Interviewer: How does a binder grip a surface where acidic side chains, costly to pull out of water, lie among hydrophobic ones? That is the problem at this site on a DUF4258 domain-containing protein from Cyanophyceae.

The target sequence is: MPIDFPYILTNHARKRIMQRGISLDWIVRVLENPDHEEADAEDPELFKAWGYIPESGDRVVCVVYNETTDPWRIVTAYFDRAPWDR

The starting nanobody, numbered sequentially along its chain, is: QVQLVESGGGLVQAGGSLRLSCAASRRIFRRRPMAWFRQAPGKEREFVAKIGRILGSTTYGDSVKGRFTISRDNAEYLVYLQMDSLKPEDTAVYYCAALKRGSRGKSAEDAYYWGQGTQVTVSS

The two are predicted to dock like this:
């Protein structure tokens, strides 16, 4: 693909995310058009973005990222419950 | 301080083209999806188009699909709306908007910042 991953992502974080079965394309998709986003409650430099991933059986992925760098840095991502349903 | 500034509006004949521009601060442009809305006299603001903050993915209102193109210039922090095949029904004040983070982005309630608007008049 001609488009590079548009965020900072360490090799360690990448491996952990992929071990959870989360595609890097899903991370970009969630950050581009999140269904919900909020500041992290404990770290003011972090934000959390959630989005549905239809090809995962409509599970929700939460992406945790730091927006104080350019490009943004992906801290982690995981499957999560939708915060707008709770 | 002014958050968003539209320009490029004017009078154009039906079938013509016009390009609108919206200048935004780096902080807004970098962190928020951007959109165009329009308001004809006596009507509510109507979603026209939006563009995503990272990849520039686009979404259009049904009435403008195939005729309008939204785009962004990341170096100059500009959003454009190229309007082709204009109709008298496109006559409106066009507003640039920066959308709330984590919104679906097609309603005026999803806008966090608004520009002042630029008039587009399409004569028959």
């Amino acid at each position: 693909m001609p488009i590079d991953f548009p965020y900072i992502l360490t090799n360690h974080a990448r491996k952990r995310i992929m071990q959870r079965g989360i595609s890097l394309d899903w991370i970009v998709r969630v950050l581009e058009n999140p269904d919900h986003e909020e500041a992290d409650a404990e770290d003011p430099e972090l934000f959390k973005a959630w989005g549905y991933i239809p090809e995962s059986g409509d599970r929700v992925v939460c992406v945790v990222y730091n927006e104080t760098t350019d490009p943004w840095r992906i801290v982690t991502a995981y499957f999560d419950r939708a915060p707008w349903d709770r | 301080q002014v958050q968003l500034v539209e320009s490029g509006g004017g009078l154009v004949q039906a079938g013509g083209s016009l390009r609108l521009s919206c200048a935004a601060s780096r902080r807004i442009f970098r962190r928020r999806p951007m959109a165009w809305f329009r308001q004809a006299p006596g009507k509510e603001r109507e979603f026209v188009a939006k563009i995503g903050r990272i990849l520039g993915s686009t979404t259009y209102g049904d009435s403008v699909k195939g005729r309008f193109t939204i785009s962004r210039d990341n170096a100059e922090y500009l959003v454009y709306l190229q309007m082709d095949s204009l109709k008298p029904e496109d006559t409106a004040v066009y507003y640039c908007a920066a959308l709330k983070r984590g919104s679906r982005g097609k309603s005026a309630e999803d806008a966090y910042y608004w520009g002042q608007g630029t008039q587009v008049t399409v004569s028959s």

Designer: All structures and binding effects here are computed with a model, and none is measured. The nanobody's CDR1 loop faces target E67 and D70, CDR2 wraps around target E32 on a helix, and CDR3 reaches target D35 and E37. Each variant is compared with the template, the best design so far.

Interviewer: Binder R104, in CDR3, forms a salt bridge with target D35. What does R104L do?

Designer: Predicted affinity falls, and the variant has no reliable pose. Leucine cannot pair with a carboxylate, which may explain the drop.

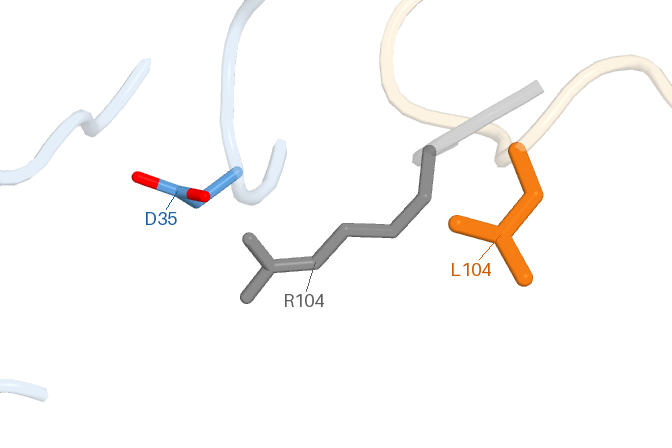
R104L beside target D35, with the old side chain gray, the new one orange and the target blue. These views use one predicted model apiece and draw its polar contacts as dashes; some don't hold up in repeat predictions, and the text doesn't count them.

Interviewer: What about R53L+R104L? In CDR2, binder R53 hydrogen-bonds to target L31's backbone, bonds through its own backbone to E32, pairs with E37 and rests against W72.

Designer: It scores below the template, with an uncertain placement. Leucine offers no charge for target E37, but R104L is unfavorable alone, so the share of R53L is unclear.

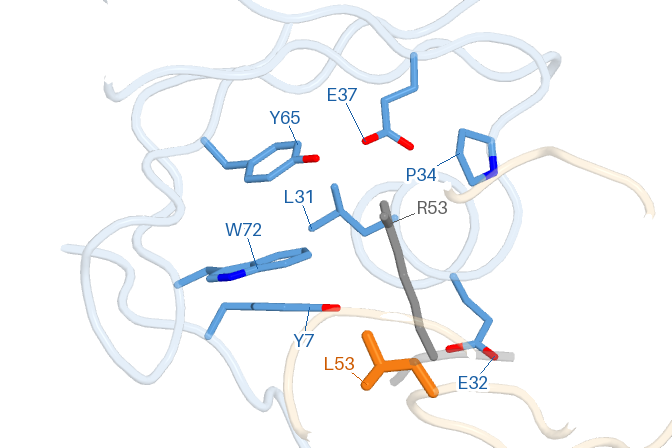
R53L among target L31, E32, E37 and W72.

Interviewer: R31N+R53G changes that same arginine along with binder R31, which lies against target E67 and forms a salt bridge with it.

Designer: Computed binding goes down, and the model settles on no pose. Both edits remove a positive charge facing a glutamate, so either could be responsible.

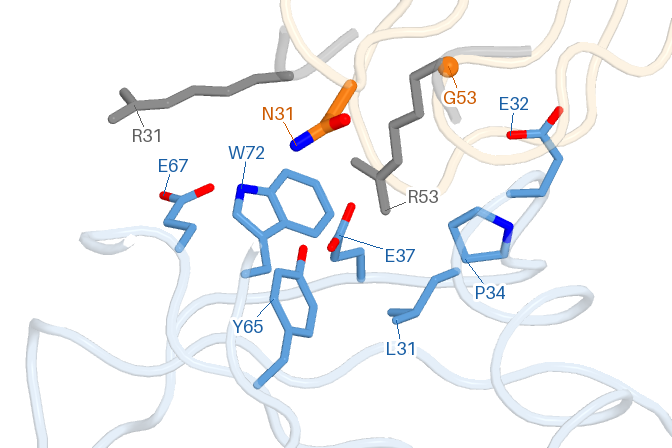
R31N+R53G overlaid on the template's pose, near target E32, E37, E67 and W72.

Interviewer: Binder G56 hydrogen-bonds through its backbone to target E32. How does G56R fare?

Designer: It is predicted to diminish binding, and its contacts can't be trusted. Arginine beside glutamate sounds attractive, but this turn may need glycine's flexibility to aim its backbone at the target.

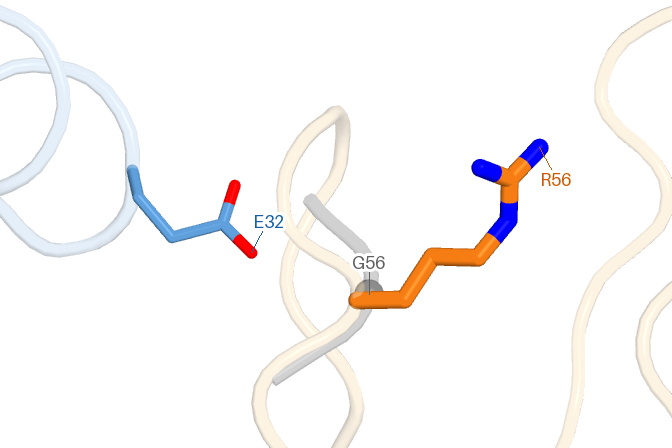
G56R overlaid on the template's pose, beside target E32.

Interviewer: Binder G52, also in CDR2, only grazes target E32. And G52W?

Designer: That variant is inferior by the score and has no dependable pose. An indole ring may crowd the loop where it approaches the helix.

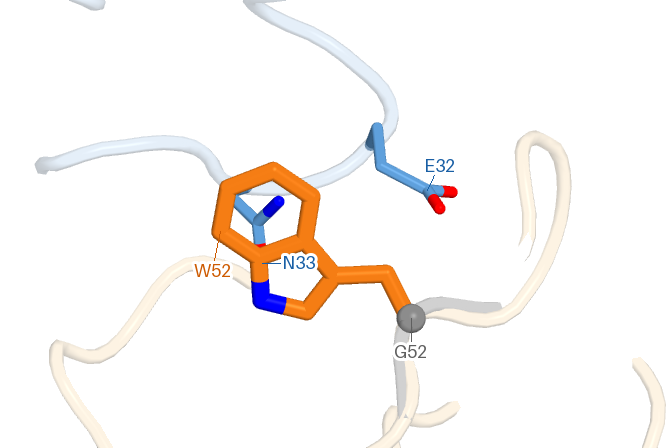
G52W overlaid on the template's pose, near target E32 and N33.

Interviewer: G52I+I54N changes that glycine and binder I54, which nestles against target P6, Y7 and W72 while its backbone bonds to E32.

Designer: Predicted affinity falls, with no clear binding mode. Crowding at 52 and a polar amide in a hydrophobic patch are both plausible causes.

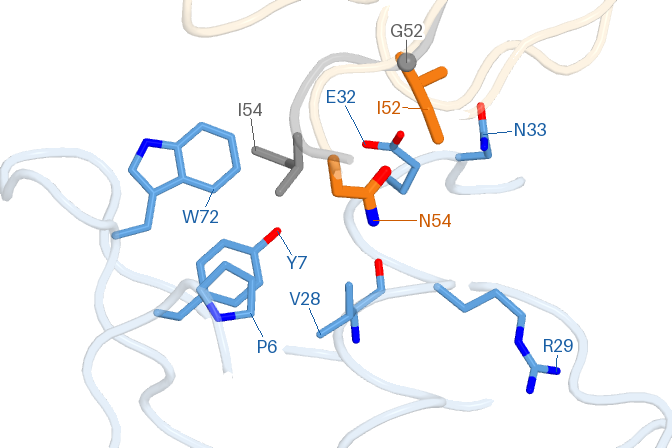
G52I+I54N overlaid on the template's pose, near target P6, Y7, E32 and W72.

Interviewer: Binder L55 leans on target V28 and E32, with a backbone hydrogen bond to E32. What happens with L55I?

Designer: Computed binding goes up, and this becomes the template. Isoleucine makes the same contacts, so they don't explain the gain. Branching nearer the backbone might steady the loop.

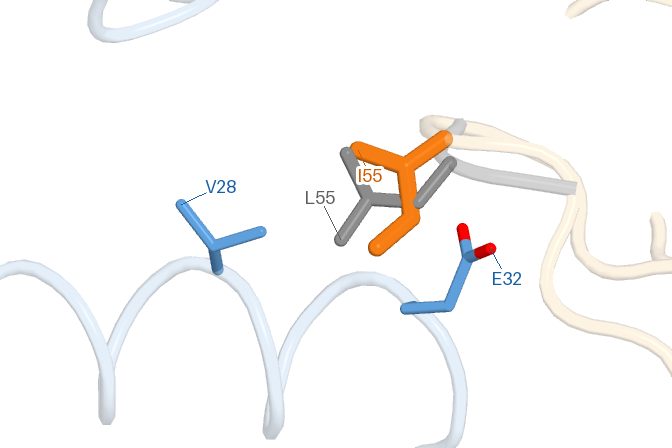
L55I against target V28 and E32.

Interviewer: Then R53W+I55L, replacing the arginine between target L31, E37 and W72 and restoring the leucine on V28?

Designer: It scores far below the template and cannot be placed reliably. I55L undoes the previous gain, while tryptophan probably adds awkward bulk and cannot form a salt bridge with target E37.

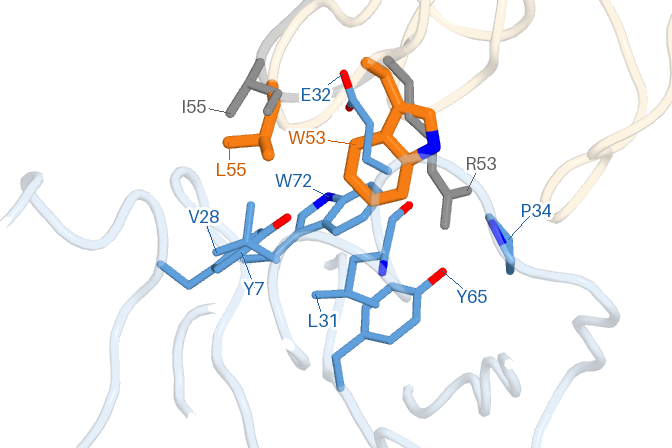
R53W+I55L overlaid on the template's pose, near target V28, L31, E32 and W72.

Interviewer: Consider P33N+I54L. Binder P33, in CDR1, has no consistent partner, while I54 touches target P6, Y7, E32 and W72.

Designer: Predicted affinity rises sharply, and both edits enter the template. Binder N33 hydrogen-bonds to the backbone of target E32 and to the target's own N33. Binder L54 keeps the backbone bond to E32 and now sits against target V28, L31 and W72, while binder R104 loses touch with D35. New polar bonds and a better hydrophobic fit could both contribute, since neither edit is isolated.

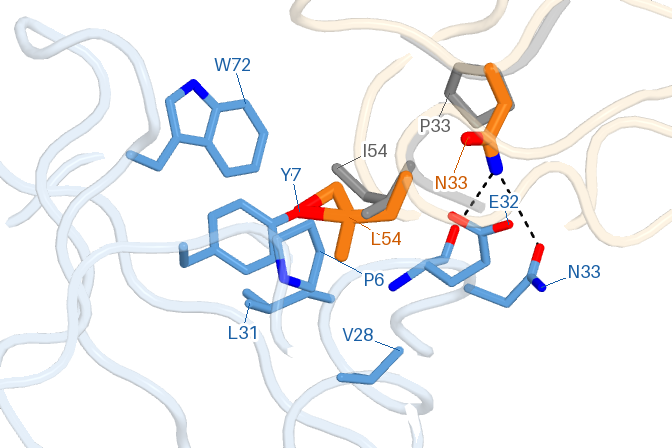
P33N+I54L near target V28, L31, E32, N33 and W72.

Interviewer: What of R31T+R53M, at the binder arginines paired with target E67 and E37?

Designer: Computed binding drops steeply, leaving no trustworthy pose. Methionine has much of arginine's reach but lacks its charge and hydrogen-bond donors. That may matter, although the threonine's part can't be separated here.

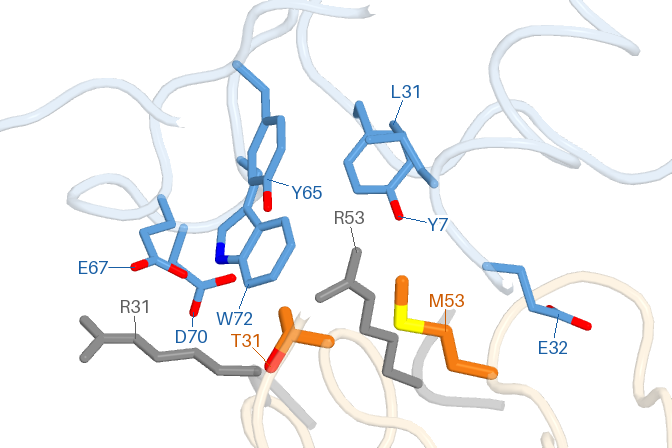
R31T+R53M near target L31, E32, E67 and W72.

Interviewer: I55A+G102L alters the isoleucine on target V28 and E32, plus a CDR3 glycine that skims target P34 through E37.

Designer: The pair is predicted to diminish binding greatly, and the geometry is unresolved. Alanine may leave V28 uncovered, and leucine may not fit where CDR3 passes so close.

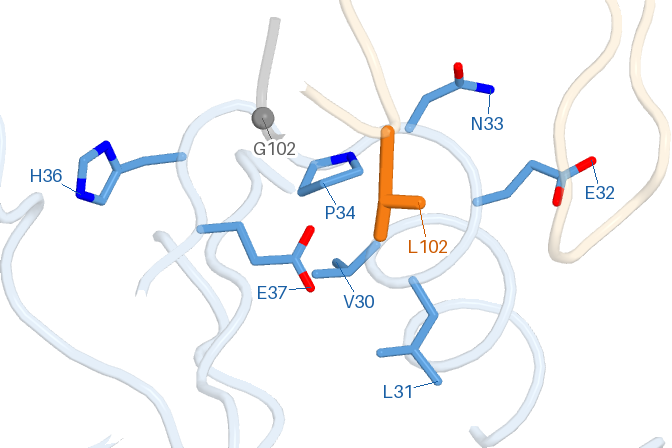
G102L overlaid on the template's pose, near target P34, H36 and E37.

Interviewer: Binder R26, in CDR1, forms a salt bridge with target D70. How does R26K+R53E do, with its second edit at E37's partner?

Designer: It is far inferior by the score, with no settled pose. Lysine keeps the charge at 26, whereas glutamate at 53 would face another acid. Repulsion is the likelier cause, though that is inference.

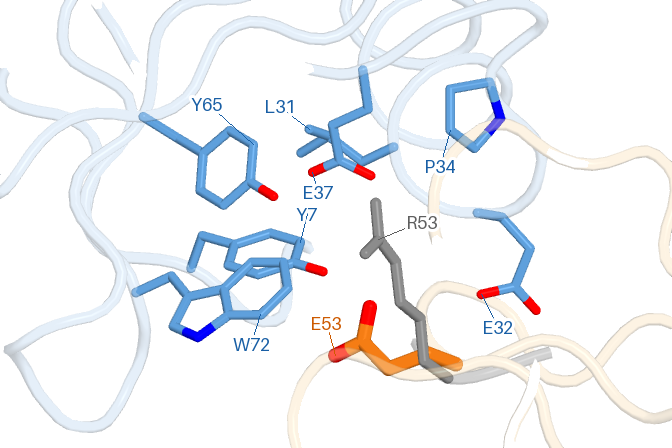
R53E overlaid on the template's pose, near target L31, E32, E37 and W72.

Interviewer: And R31T+R104H? Binder R31 still pairs with target E67, and R104 now has no regular contact.

Designer: This scores above the template and replaces it. Binder T31 rests on E67 without a salt bridge, H104 just brushes target D35, and binder R30 gains a hydrogen bond to E67's backbone. A shorter side chain at 31 may let CDR1 settle closer, but the credit belongs to the pair. It also points toward R53M as the trouble in R31T+R53M.

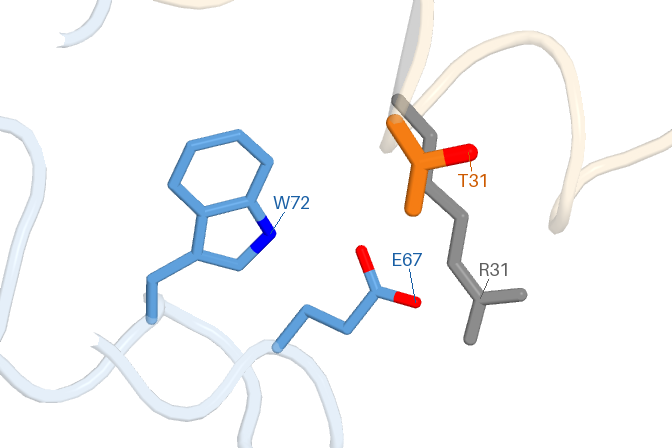
R31T beside target E67 and W72.

Interviewer: Binder R101, in CDR3, forms salt bridges with target E37 and E67, hydrogen-bonds to Y65 and lies against E37 and F47. What does R101F give?

Designer: Predicted affinity falls a long way. Phenylalanine keeps only the packing against E37. Elsewhere, binder R26 loses target D70, and binder S57 loses its bond to target N33. Despite the aromatic neighbors, this spot seems to need a cation between the acids.

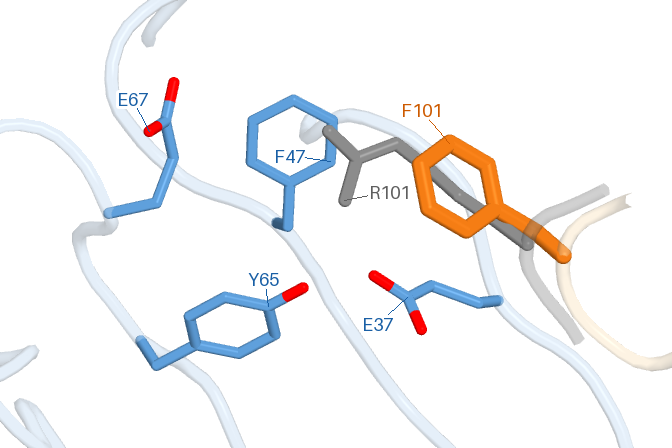
R101F among target E37, F47, Y65 and E67.

Interviewer: Take R30L+S57E. Binder R30 bonds to the backbone of target E67 and T69 and pairs with D70. Binder S57 sits against target E32 and hydrogen-bonds to it and to target N33.

Designer: Computed binding goes down heavily, and no pose is convincing. Leucine cannot supply arginine's polar bonds, and glutamate would bring negative charge beside E32. Either could be enough.

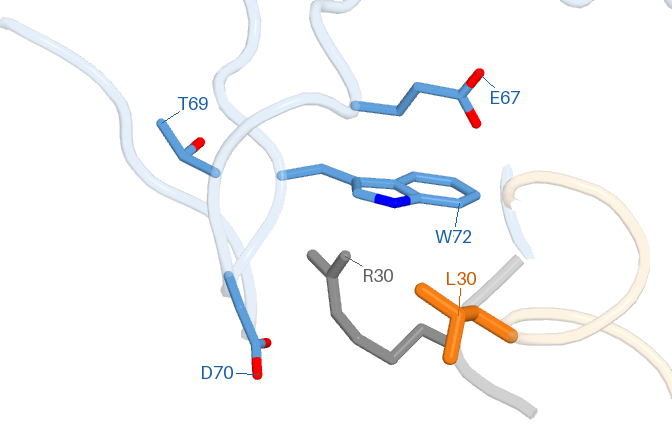
R30L near target E67, T69 and D70.

Interviewer: Binder T31 rests on target E67. What about T31W?

Designer: It scores well below the template. Tryptophan touches E67 and reaches target W72, but binder R30 loses its bond to E67's backbone. Binder L54 trades target V28 for E32, and S57 no longer presses against E32. The added bulk appears to displace the neighboring contacts.

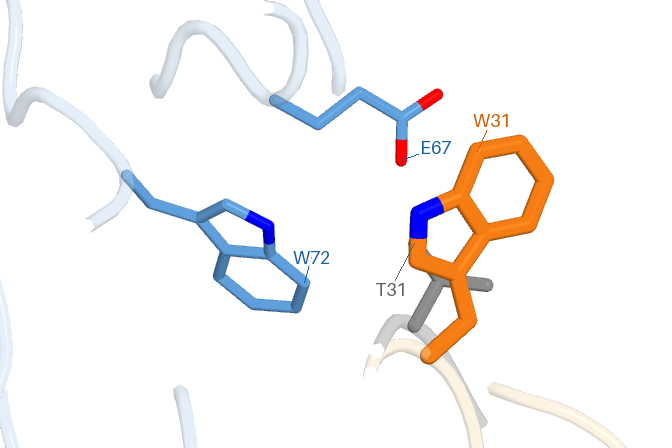
T31W beside target E67 and W72.

Interviewer: T31F+I55T changes that threonine and the binder isoleucine covering target V28 and E32.

Designer: Predicted affinity is much lower, and the arrangement is uncertain. Phenylalanine may crowd the site as tryptophan seems to, while threonine at 55 keeps the branching but offers less hydrophobic surface.

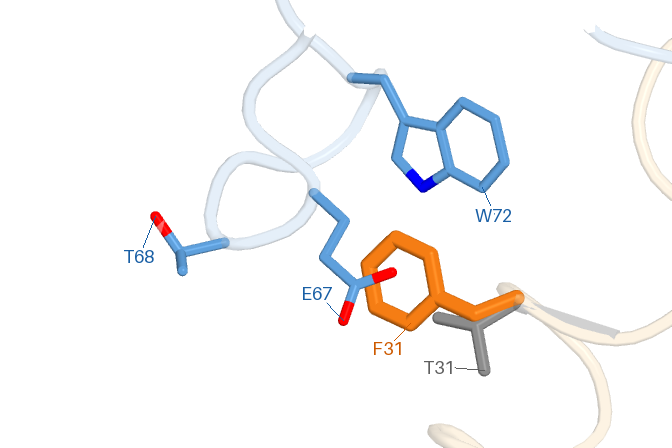
T31F overlaid on the template's pose, near target E67, T68 and W72.

Interviewer: What does R53N do alone, at the arginine touching target L31, E32, E37 and W72?

Designer: It is predicted to diminish binding severely, with no reliable pose. This isolates position 53. Asparagine can donate hydrogen bonds but is short and neutral, so reach and charge probably matter, consistent with every other replacement there.

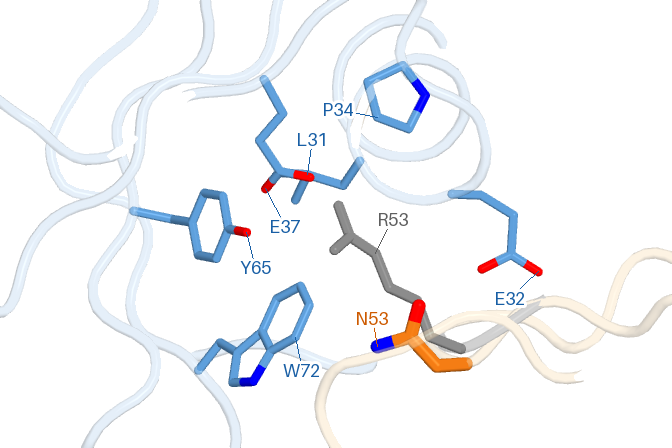
R53N overlaid on the template's pose, near target L31, E32, E37 and W72.

Interviewer: Binder L54 now lies among target P6, V28, L31 and W72, its backbone bonded to E32. And L54W?

Designer: The variant is far inferior by the score. The backbone bond survives, but the ring leaves those hydrophobic partners for target Y7, and binder R30 loses its bond to E67's backbone. Tryptophan is probably too large for the hollow that leucine occupies.

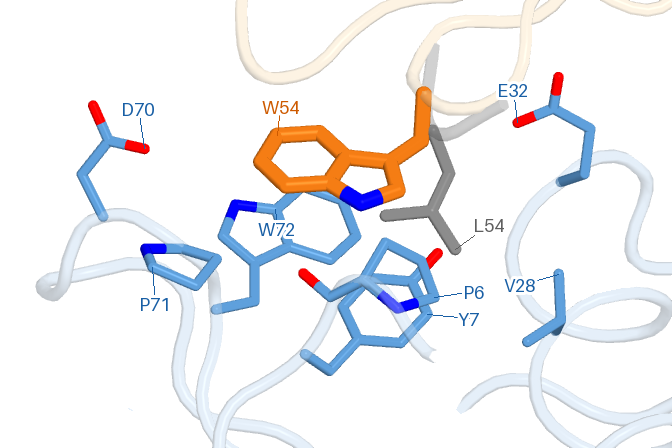
L54W near target P6, Y7, V28 and W72.

Interviewer: Which design comes out best overall?

Designer: The one carrying R31T+P33N+I54L+L55I+R104H. It scores far above the start and has a confidently predicted interface, though whether it really binds is unknown.

Its sequence is: QVQLVESGGGLVQAGGSLRLSCAASRRIFRTRNMAWFRQAPGKEREFVAKIGRLIGSTTYGDSVKGRFTISRDNAEYLVYLQMDSLKPEDTAVYYCAALKRGSHGKSAEDAYYWGQGTQVTVSS

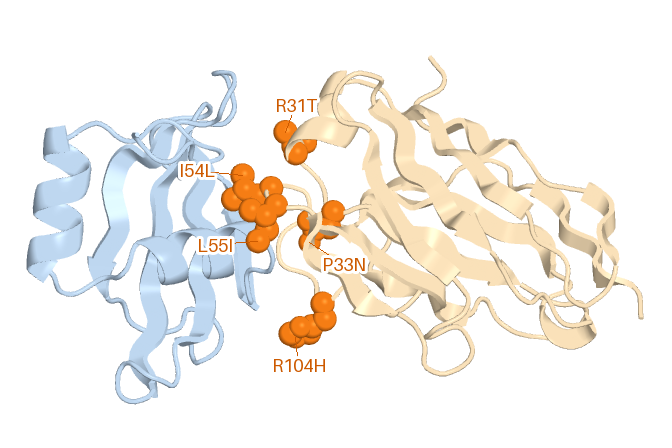
The final complex, with the target pale blue, the binder pale orange and side chains that differ from the start as orange spheres.

Interviewer: So what does this target want from a binder?

Designer: The predictions favor arginine at binder positions 53 and 101, where it meets target acids and donates hydrogen bonds beside aromatic rings. Binder R26 and R30 also pair with target D70, though neither is changed alone.

Around target E32, they favor a CDR2 that bonds through its backbone from 53 to 57, with glycine at 52 and 56 and serine at 57. Medium aliphatic side chains suit the adjoining hydrophobic patch: leucine at binder 54 toward target P6, V28, L31 and W72, and isoleucine at 55 on V28. In CDR1, the best design has asparagine at 33 for hydrogen bonding and a compact threonine at 31, each introduced alongside another edit.

The predictions argue against large aromatics at binder 31, 52 and 54, against removing the charge at 53 or 101, and, less firmly, against adding acids opposite the target's own. Positive charge appears most useful where it fits a specific set of partners, rather than at every position near a carboxylate.